Motility protein B from Escherichia coli O157:H7 poses a mixed chemical problem. On its OmpA-like domain, a strand edge offers backbone hydrogen bonds, right beside a greasy helix face and a polar loop. A binder has to cover the hydrophobic surface without leaving polar groups buried and unpaired.

The target sequence is: LRIQIIDSQNRPMFRTGSADVEPYMRDILRAIAPVLNGIPNRISLSGHTDDFPYASGEKGYSNWELSADRANASRRELMVGGLDSGKVLRVVGMAATMRLSDRGPDDAVNRRISLLVLNKQ

The starting design, a 79-residue minibinder, is: MTLLAAIGEALIRMARRLRREAGLPENVPEIRDAERQLAAAKRLGGAARRLEVRFDDDDGDGLYVRIEQPTDAEEDADD

A model of the two together, with the target as the first chain:
């Protein structure tokens, strides 16, 4: 089972160019966390950006770092919402490599957090 | 109740609570559509393939959550 939280310009998940979690995204993650904590399955988290070049002032900071940082910030919010640390198998930054079809590379819909519920072990 | 339905129900409950706390109407098309999808998912049980909850504001499209169950039979053929 895959859960995708998909961005928009009107109510973004994160501040532009940042891994700072916006309040509505925080509320979503905290609503999901207890449900995921109530099952034995482990979770893989991945972050995705659009293909727009980052404008950060830090050298070496790219969409790779941004997507990974956003996935990790999402993990922290899930844990605050009640998800045990042992439930998370991995956190992955995917940058812009996994675009949703039918959309332009800069479309907000390409910015998302994906949670993959893994098979029971 | 399936995991897909449980997540959908939790998201709908949160969306209604946040609207109530903001003094906004709770009976809006995106919540009604999500509730319709949840009812169908509960009826279908393990055959339910997807559910989508939108969090639109008054001025346009908001972010949304898509819950999807991949086809297990095609992924994991017994042979």
């Amino acid at each position: 089972l895959r859960i995708q939280i998909i961005d928009s310009q009107n109510r973004p998940m994160f501040r532009t160019g940042s891994a700072d979690v916006e309040p509505y995204m925080r509320d979503i993650l905290r609503a999901i966390a207890p449900v995921l904590n109530g099952i034995p399955n482990r979770i893989s988290l991945s972050g995705h950006t659009d293909d727009f070049p980052y404008a950060s002032g830090e050298k070496g900071y790219s969409n790779w770092e941004l997507s990974a940082d956003r996935a990790n910030a999402s993990r922290r919010e899930l844990m605050v919402g009640g998800l045990d640390s042992g439930k998370v198998l991995r956190v992955v930054g995917m940058a812009a490599t996994m675009r949703l079809s039918d959309r332009g590379p800069d479309d907000a819909v390409n910015r998302r957090i994906s949670l993959l519920v893994l098979n029971k072990q | 109740m399936t995991l897909l339905a449980a997540i959908g129900e939790a998201l709908i409950r949160m969306a209604r609570r946040l609207r109530r706390e903001a003094g906004l109407p709770e009976n809006v098309p995106e919540i009604r559509d999500a509730e319709r999808q949840l009812a169908a998912a509960k009826r279908l049980g393990g055959a339910a393939r997807r559910l989508e909850v939108r969090f639109d504001d008054d001025d346009g499209d908001g972010l949304y959550v898509r819950i999807e169950q991949p086809t297990d039979a095609e992924e994991d053929a017994d042979d």

The binder's first helix lies against the target's helical face, including Ile28, Ile32 and Val35, while its second strand pairs with target Arg2, Gln4 and Ile6. All structures and shifts in binding here are computed, and none is confirmed by measurement. Each round makes changes to the best binder so far, called the parent sequence, and is compared with it.

## Round 1: Positions 55 and 62

Do Phe55 to Leu and Gly62 to Leu strengthen binding? No, predicted binding gets weaker. The binder's Phe55 rests against target Tyr24 and Ile28, whereas the smaller leucine finds no steady contact. The new Leu62 reaches target Arg11 and Tyr24, apparently without making up the difference.

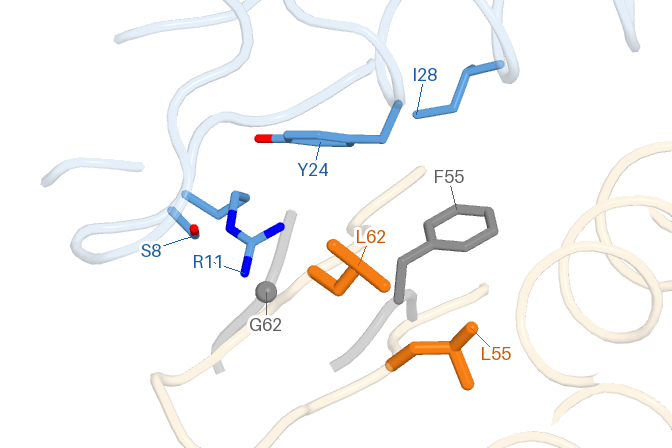
Phe55 to Leu and Gly62 to Leu, with old side chains gray, new ones orange, and target Ser8, Arg11, Tyr24 and Ile28 blue. Only one of the repeated predictions is pictured each time, with dashes for its possible hydrogen bonds; the text counts only contacts that most of the models share.

## Round 2: Positions 3, 11, 65 and 67

Does a variant with Leu3 to Met, Leu11 to Tyr, Val65 to Arg and Ile67 to Tyr bind more tightly than the parent sequence? No, it is predicted to bind far less tightly, and cannot be placed reliably. All four original side chains meet hydrophobic target residues. Putting arginine's charge against target Ile5 and Ile28 is one plausible cause.

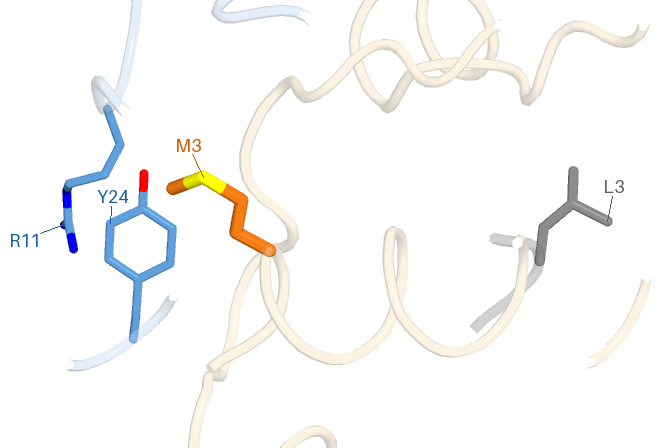
Leu3 to Met near target Arg11 and Tyr24, with the old binder laid onto the new pose.

## Round 3: Positions 6, 55, 59 and 60

What happens to affinity with Ala6 to Phe, Phe55 to Ile, Asp59 to Asn and Gly60 to Ala? Predicted affinity falls. The new Phe6 reaches target Gly38 and Ile39, and the new Asn59 hydrogen-bonds to target Asn10. But binder position 55 loses target Arg11 and Tyr24, and binder Leu3 loses target Leu1 and Val117, which may outweigh those gains.

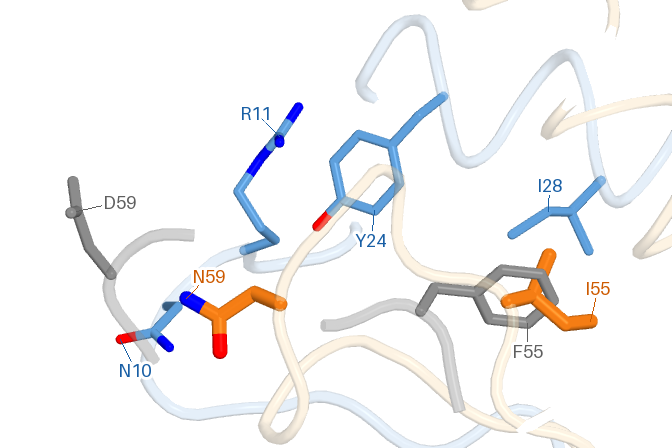
Phe55 to Ile and Asp59 to Asn, with target Asn10, Arg11, Tyr24 and Ile28.

## Round 4: Positions 14 and 66

True or false: Met14 to Ile with Arg66 to Leu would favor binding? False; modelled binding is essentially unaffected. Binder position 14 keeps target Asp27 and Ala31 but loses Ile28. Position 66 lets go of target Ile6, yet retains its backbone hydrogen bond to Gln4, which needs no arginine.

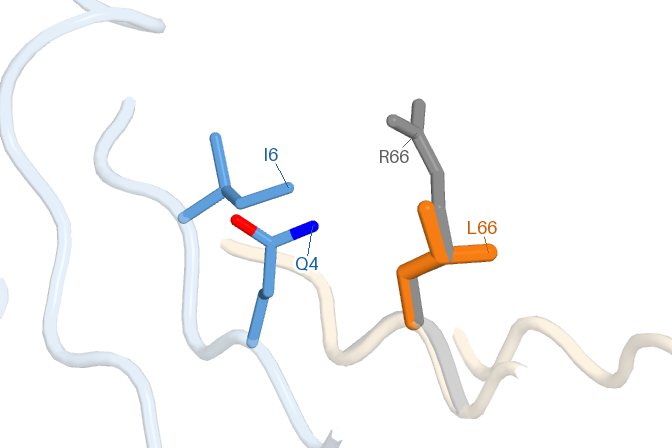
Arg66 to Leu beside target Gln4 and Ile6.

## Round 5: Positions 56 and 70

Do Asp56 to Val and Pro70 to Leu leave binding unchanged? Yes, the prediction is about the same. The leucine settles against target Leu1 and Arg2, while the valine only grazes target Tyr24. Losses elsewhere, including binder Phe55's backbone bond to target Arg11, may offset the added contact.

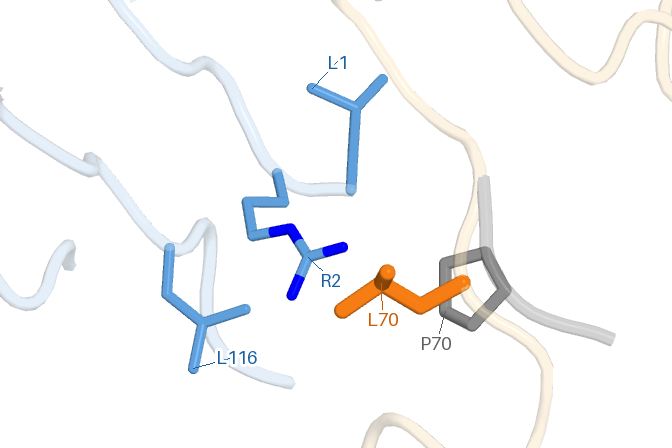
Pro70 to Leu with target Leu1, Arg2 and Leu116.

## Round 6: Positions 18 and 56

Do Leu18 to Ile and Asp56 to Arg strengthen or weaken the complex? They are predicted to do neither. Isoleucine covers target Tyr24 and Asp27 as leucine does. The arginine finds no lasting partner, which may be why reversing the charge matters so little.

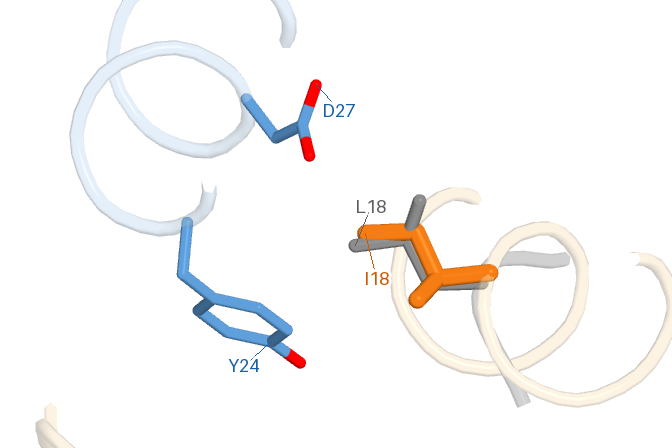
Leu18 to Ile beside target Tyr24 and Asp27.

## Round 7: Positions 55, 56, 64 and 67

Do Phe55 to Met, Asp56 to Val, Tyr64 to Thr and Ile67 to Leu strengthen binding? No, computed binding gets weaker. The methionine misses target Tyr24, the threonine keeps only the backbone bond to target Ile6, and the leucine loses target Leu1. Packing thins in several places, so no single change can be blamed.

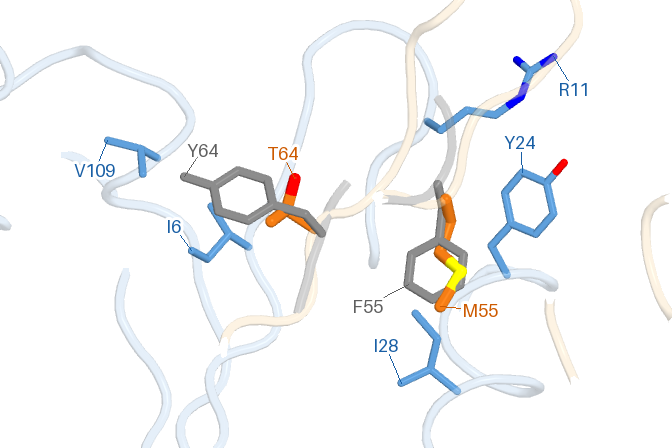
Tyr64 to Thr and Phe55 to Met, with target Ile6, Arg11, Tyr24 and Ile28.

## Round 8: Positions 64 and 67

Does the variant with Tyr64 to Phe and Ile67 to Tyr bind more tightly than the parent sequence? No, far less tightly, according to the prediction. The binder shifts, and neither new ring holds on to the target. Binder Arg49 takes over the backbone pairing with target Arg2. Tyrosine may be too bulky or polar for isoleucine's place against target Leu1 and Ile3.

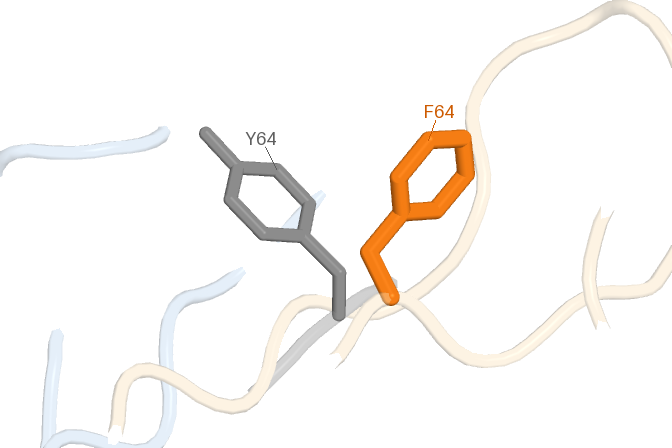
Tyr64 to Phe, with the old binder laid onto the new pose and no target residue close enough to draw.

## Round 9: Positions 18 and 63

What happens to affinity when Leu18 to Ile and Leu63 to Ile are introduced? Predicted affinity holds steady. Binder position 18 keeps its partners, and position 63 still meets target Arg11, Met13 and Ile28, trading Asp7 and Ser8 for Pro12. Both swaps preserve size and hydrophobicity, which seems sufficient here.

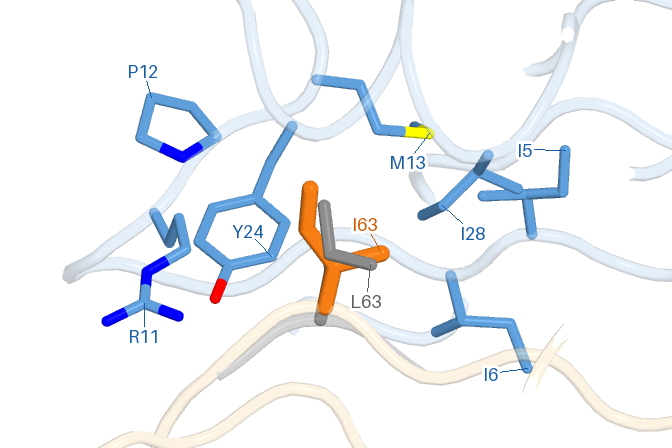
Leu63 to Ile among target Arg11, Pro12, Met13 and Ile28.

## Round 10: Positions 67 and 68

True or false: Ile67 to Trp with Glu68 to Trp would favor binding? False; the pair is predicted to disfavor it strongly. Both rings touch the target strand, but binder Glu68's hydrogen bond to target Gln4 disappears. Farther away, binder Phe55 loses target Arg11 and Ile28, suggesting that the extra bulk disturbs the wider fit.

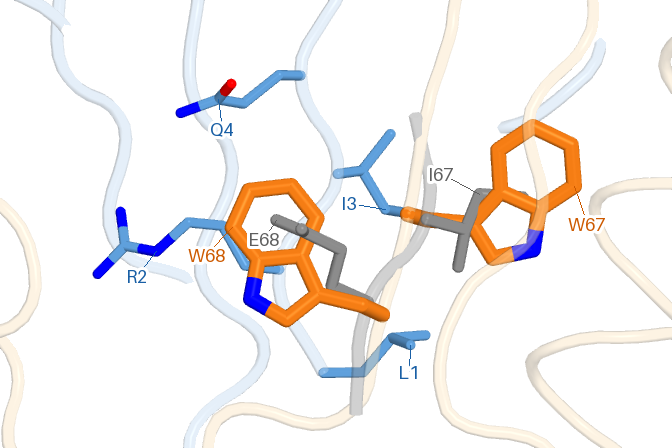
Ile67 to Trp and Glu68 to Trp along target Leu1, Arg2, Ile3 and Gln4.

## Round 11: Positions 10, 11, 63 and 64

Do Ala10 to Met, Leu11 to Phe, Leu63 to Tyr and Tyr64 to Ile leave binding unchanged? Yes, modelled binding is roughly unchanged. The methionine and phenylalanine reach target Val35, and the new tyrosine hydrogen-bonds to the backbone of target Pro12. However, the binder shifts and its Leu3 leaves target Ile39 and Val117, so gains and losses may cancel.

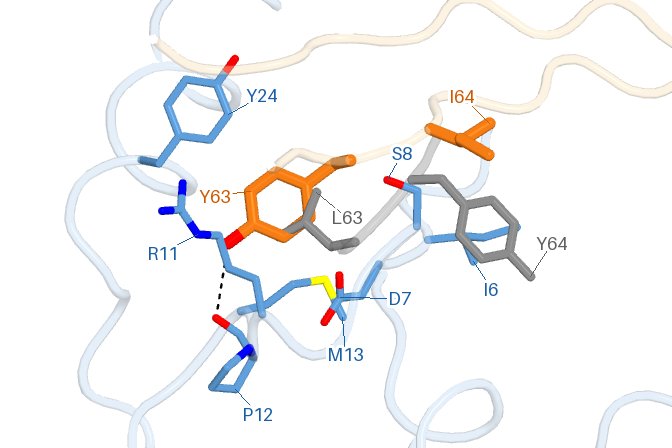
Leu63 to Tyr and Tyr64 to Ile, with target Ile6, Ser8, Pro12, Met13 and Tyr24.

## Round 12: Positions 14, 55, 56 and 70

Do Met14 to Leu, Phe55 to Ile, Asp56 to Val and Pro70 to Leu strengthen or weaken the complex? They are predicted to strengthen it, and all four enter the parent sequence. The new Leu14 keeps target Asp27, Ile28 and Ala31. Binder Ile55 holds both target Tyr24 and Ile28, unlike in round 3, and binder Asp57 now lies against target Arg11 and Tyr24. The changes at 56 and 70 are neutral in round 5, so the gain probably involves the other two, or the combination.

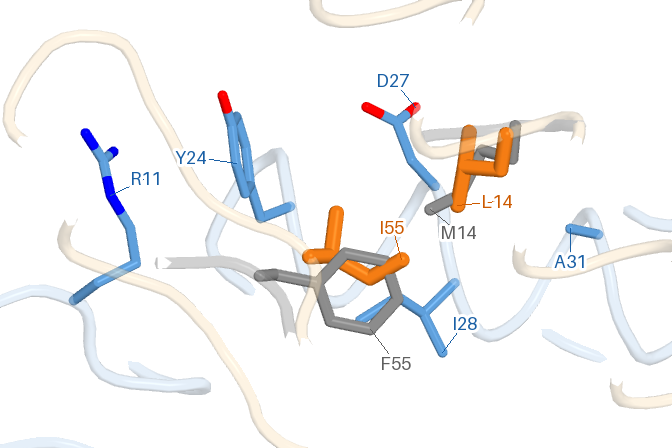
Met14 to Leu and Phe55 to Ile, with target Arg11, Tyr24, Asp27, Ile28 and Ala31.

## Round 13: Positions 57 and 67

Do Asp57 to Trp and Ile67 to Val strengthen the new parent's binding? No, predicted binding weakens. Tryptophan still touches target Arg11 and Tyr24, but cannot replace the aspartate's salt bridge to that arginine, although binder Asp58 picks one up. Valine meets target Leu1 and Ile3 with one carbon fewer. Either change could be responsible.

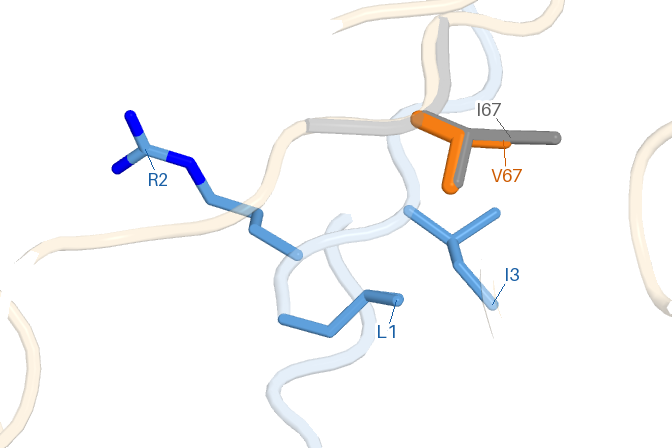
Ile67 to Val beside target Leu1, Arg2 and Ile3.

## Round 14: Positions 10 and 70

Does the variant with Ala10 to Phe and Leu70 to Tyr bind more tightly? No, it is expected to bind far less tightly. The phenylalanine reaches target Val35, and the tyrosine hydrogen-bonds to target Arg2. Yet binder Ile7 loses target Ile32 and Leu36, and binder Leu18 loses target Tyr24, perhaps because a rigid ring at position 10 props the helices apart.

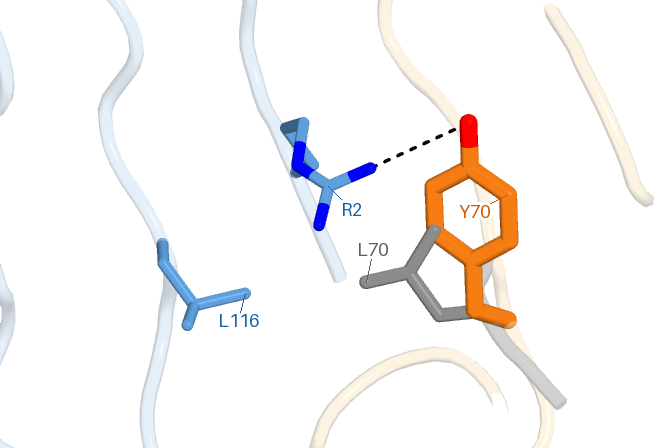
Leu70 to Tyr with target Arg2 and Leu116.

## Round 15: Positions 11 and 64

What happens to affinity with Leu11 to Met and Tyr64 to Phe? Computed affinity holds steady. The methionine keeps target Ile32 and adds Ala31, while the phenylalanine preserves the backbone bond to target Ile6. That tolerance points to Ile67 to Tyr as the likelier problem in round 8.

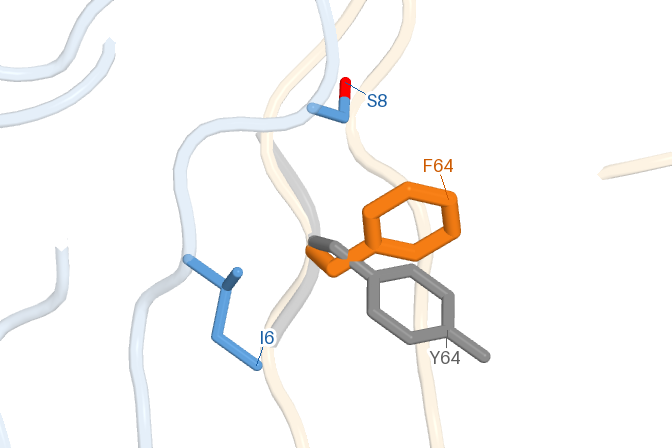
Tyr64 to Phe beside target Ile6 and Ser8.

## Round 16: Positions 64 and 65

True or false: Tyr64 to Phe with Val65 to Asn would favor binding? False; predicted binding is far weaker, and no dependable arrangement of the complex emerges. Since the phenylalanine is tolerated in round 15, suspicion falls on the asparagine. Its amide would give up water to face target Ile5 and Ile28, whose side chains offer no hydrogen bonds.

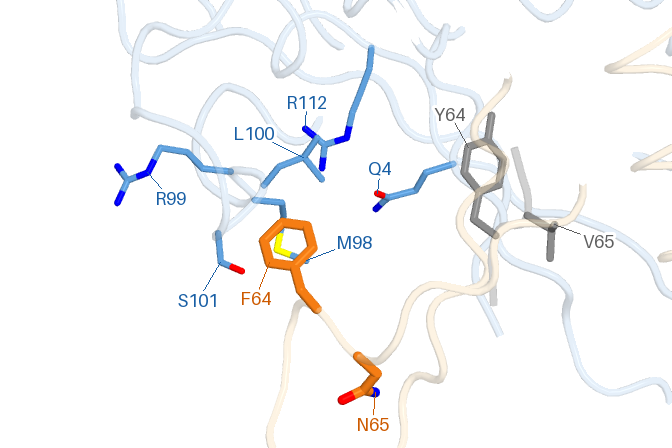
Tyr64 to Phe and Val65 to Asn near target Gln4, Met98, Arg99 and Leu100, with the old binder laid onto the new pose.

## Round 17: Positions 7 and 64

Do Ile7 to Met and Tyr64 to Ile leave binding unchanged? Yes, the prediction hardly moves. Flexible methionine covers the same patch of target Ile3, Ile32, Val35 and Leu36. Binder position 64 again pairs with target Ile6 through its backbone, apparently with no need for a ring.

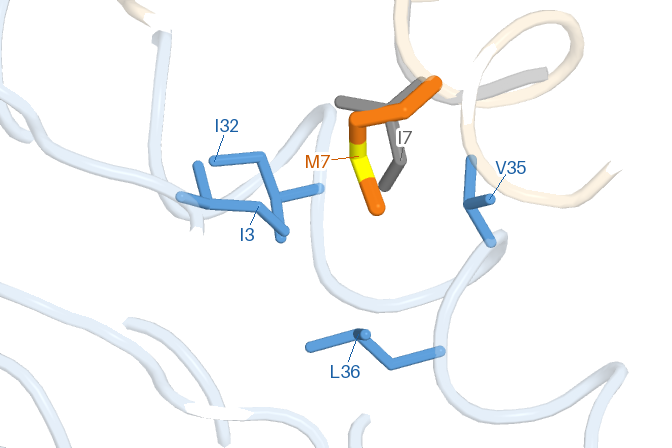
Ile7 to Met among target Ile3, Ile32, Val35 and Leu36.

## Round 18: Positions 28 and 78

Do the binder changes Val28 to Ile and Asp78 to Ala strengthen or weaken the complex? They strengthen it slightly in the prediction, and both are carried forward. Binder position 28 has no stable target contact in either form. Position 78 exchanges a salt bridge with target Arg2 for nonpolar contact with target Leu116. The contacts do not clearly explain this small gain.

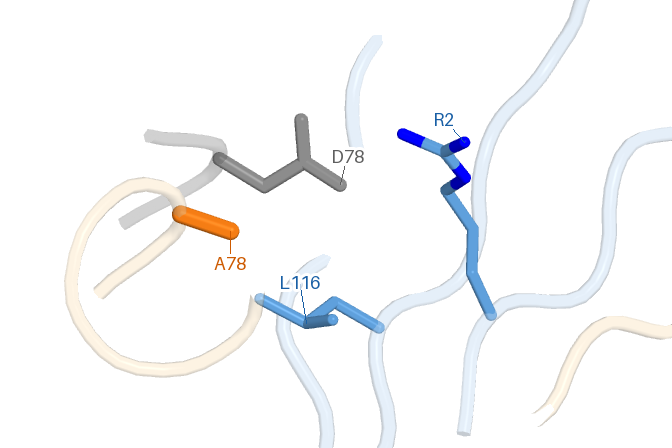
Asp78 to Ala with target Arg2 and Leu116.

## Round 19: Positions 10 and 79

Do Ala10 to Val and Asp79 to Gln strengthen binding? Yes, predicted binding is stronger, and both are kept. Where alanine only brushes target Ala31 and Val35, valine nestles against them, plausibly filling a gap without phenylalanine's bulk. The glutamine rests on target Leu118, and binder Asp61 gains hydrogen bonds to target Ser8 and Asn10, so the credit may be shared.

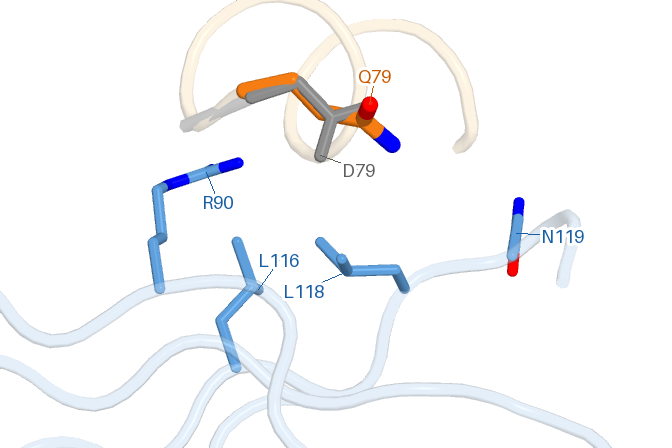
Asp79 to Gln with target Arg90, Leu116, Leu118 and Asn119.

## What this target wants

The round 19 design is the best overall, with far stronger predicted binding than the start and a confidently modelled interface.

Its sequence is: MTLLAAIGEVLIRLARRLRREAGLPENIPEIRDAERQLAAAKRLGGAARRLEVRIVDDDGDGLYVRIEQLTDAEEDAAQ

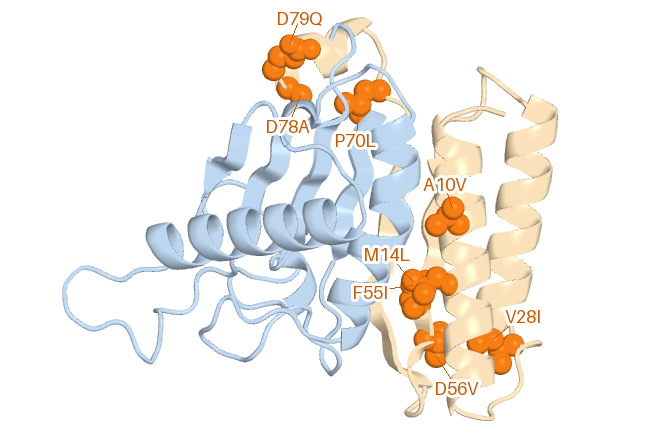
The final complex, with the target pale blue, the binder pale orange, and side chains that differ from the start as orange spheres.

The predictions favor a binder strand whose backbone at positions 64, 66 and 68 pairs with target Ile6, Gln4 and Arg2. Side chains at 64 and 66 can vary, while the binder's Glu68 adds polar bonds to target Arg2 and Gln4. Between them, the preference is for branched hydrophobic residues: binder Val65 against target Ile5 and Ile28, and binder Ile67 against target Leu1 and Ile3. Every variant altering either ranks lower, though always with other changes present.

Along the binder's helix, the predictions favor aliphatic side chains at 3, 7, 11, 14 and 18, with a modest one such as valine at 10. Hydrophobic residues at binder positions 55 and 63 cover target Tyr24 and Ile28, and an aspartate at 57 pairs with target Arg11. They argue against polar or charged residues at 65, large rings at 67 and possibly 10, and combinations that pull position 55 away from the target's helix.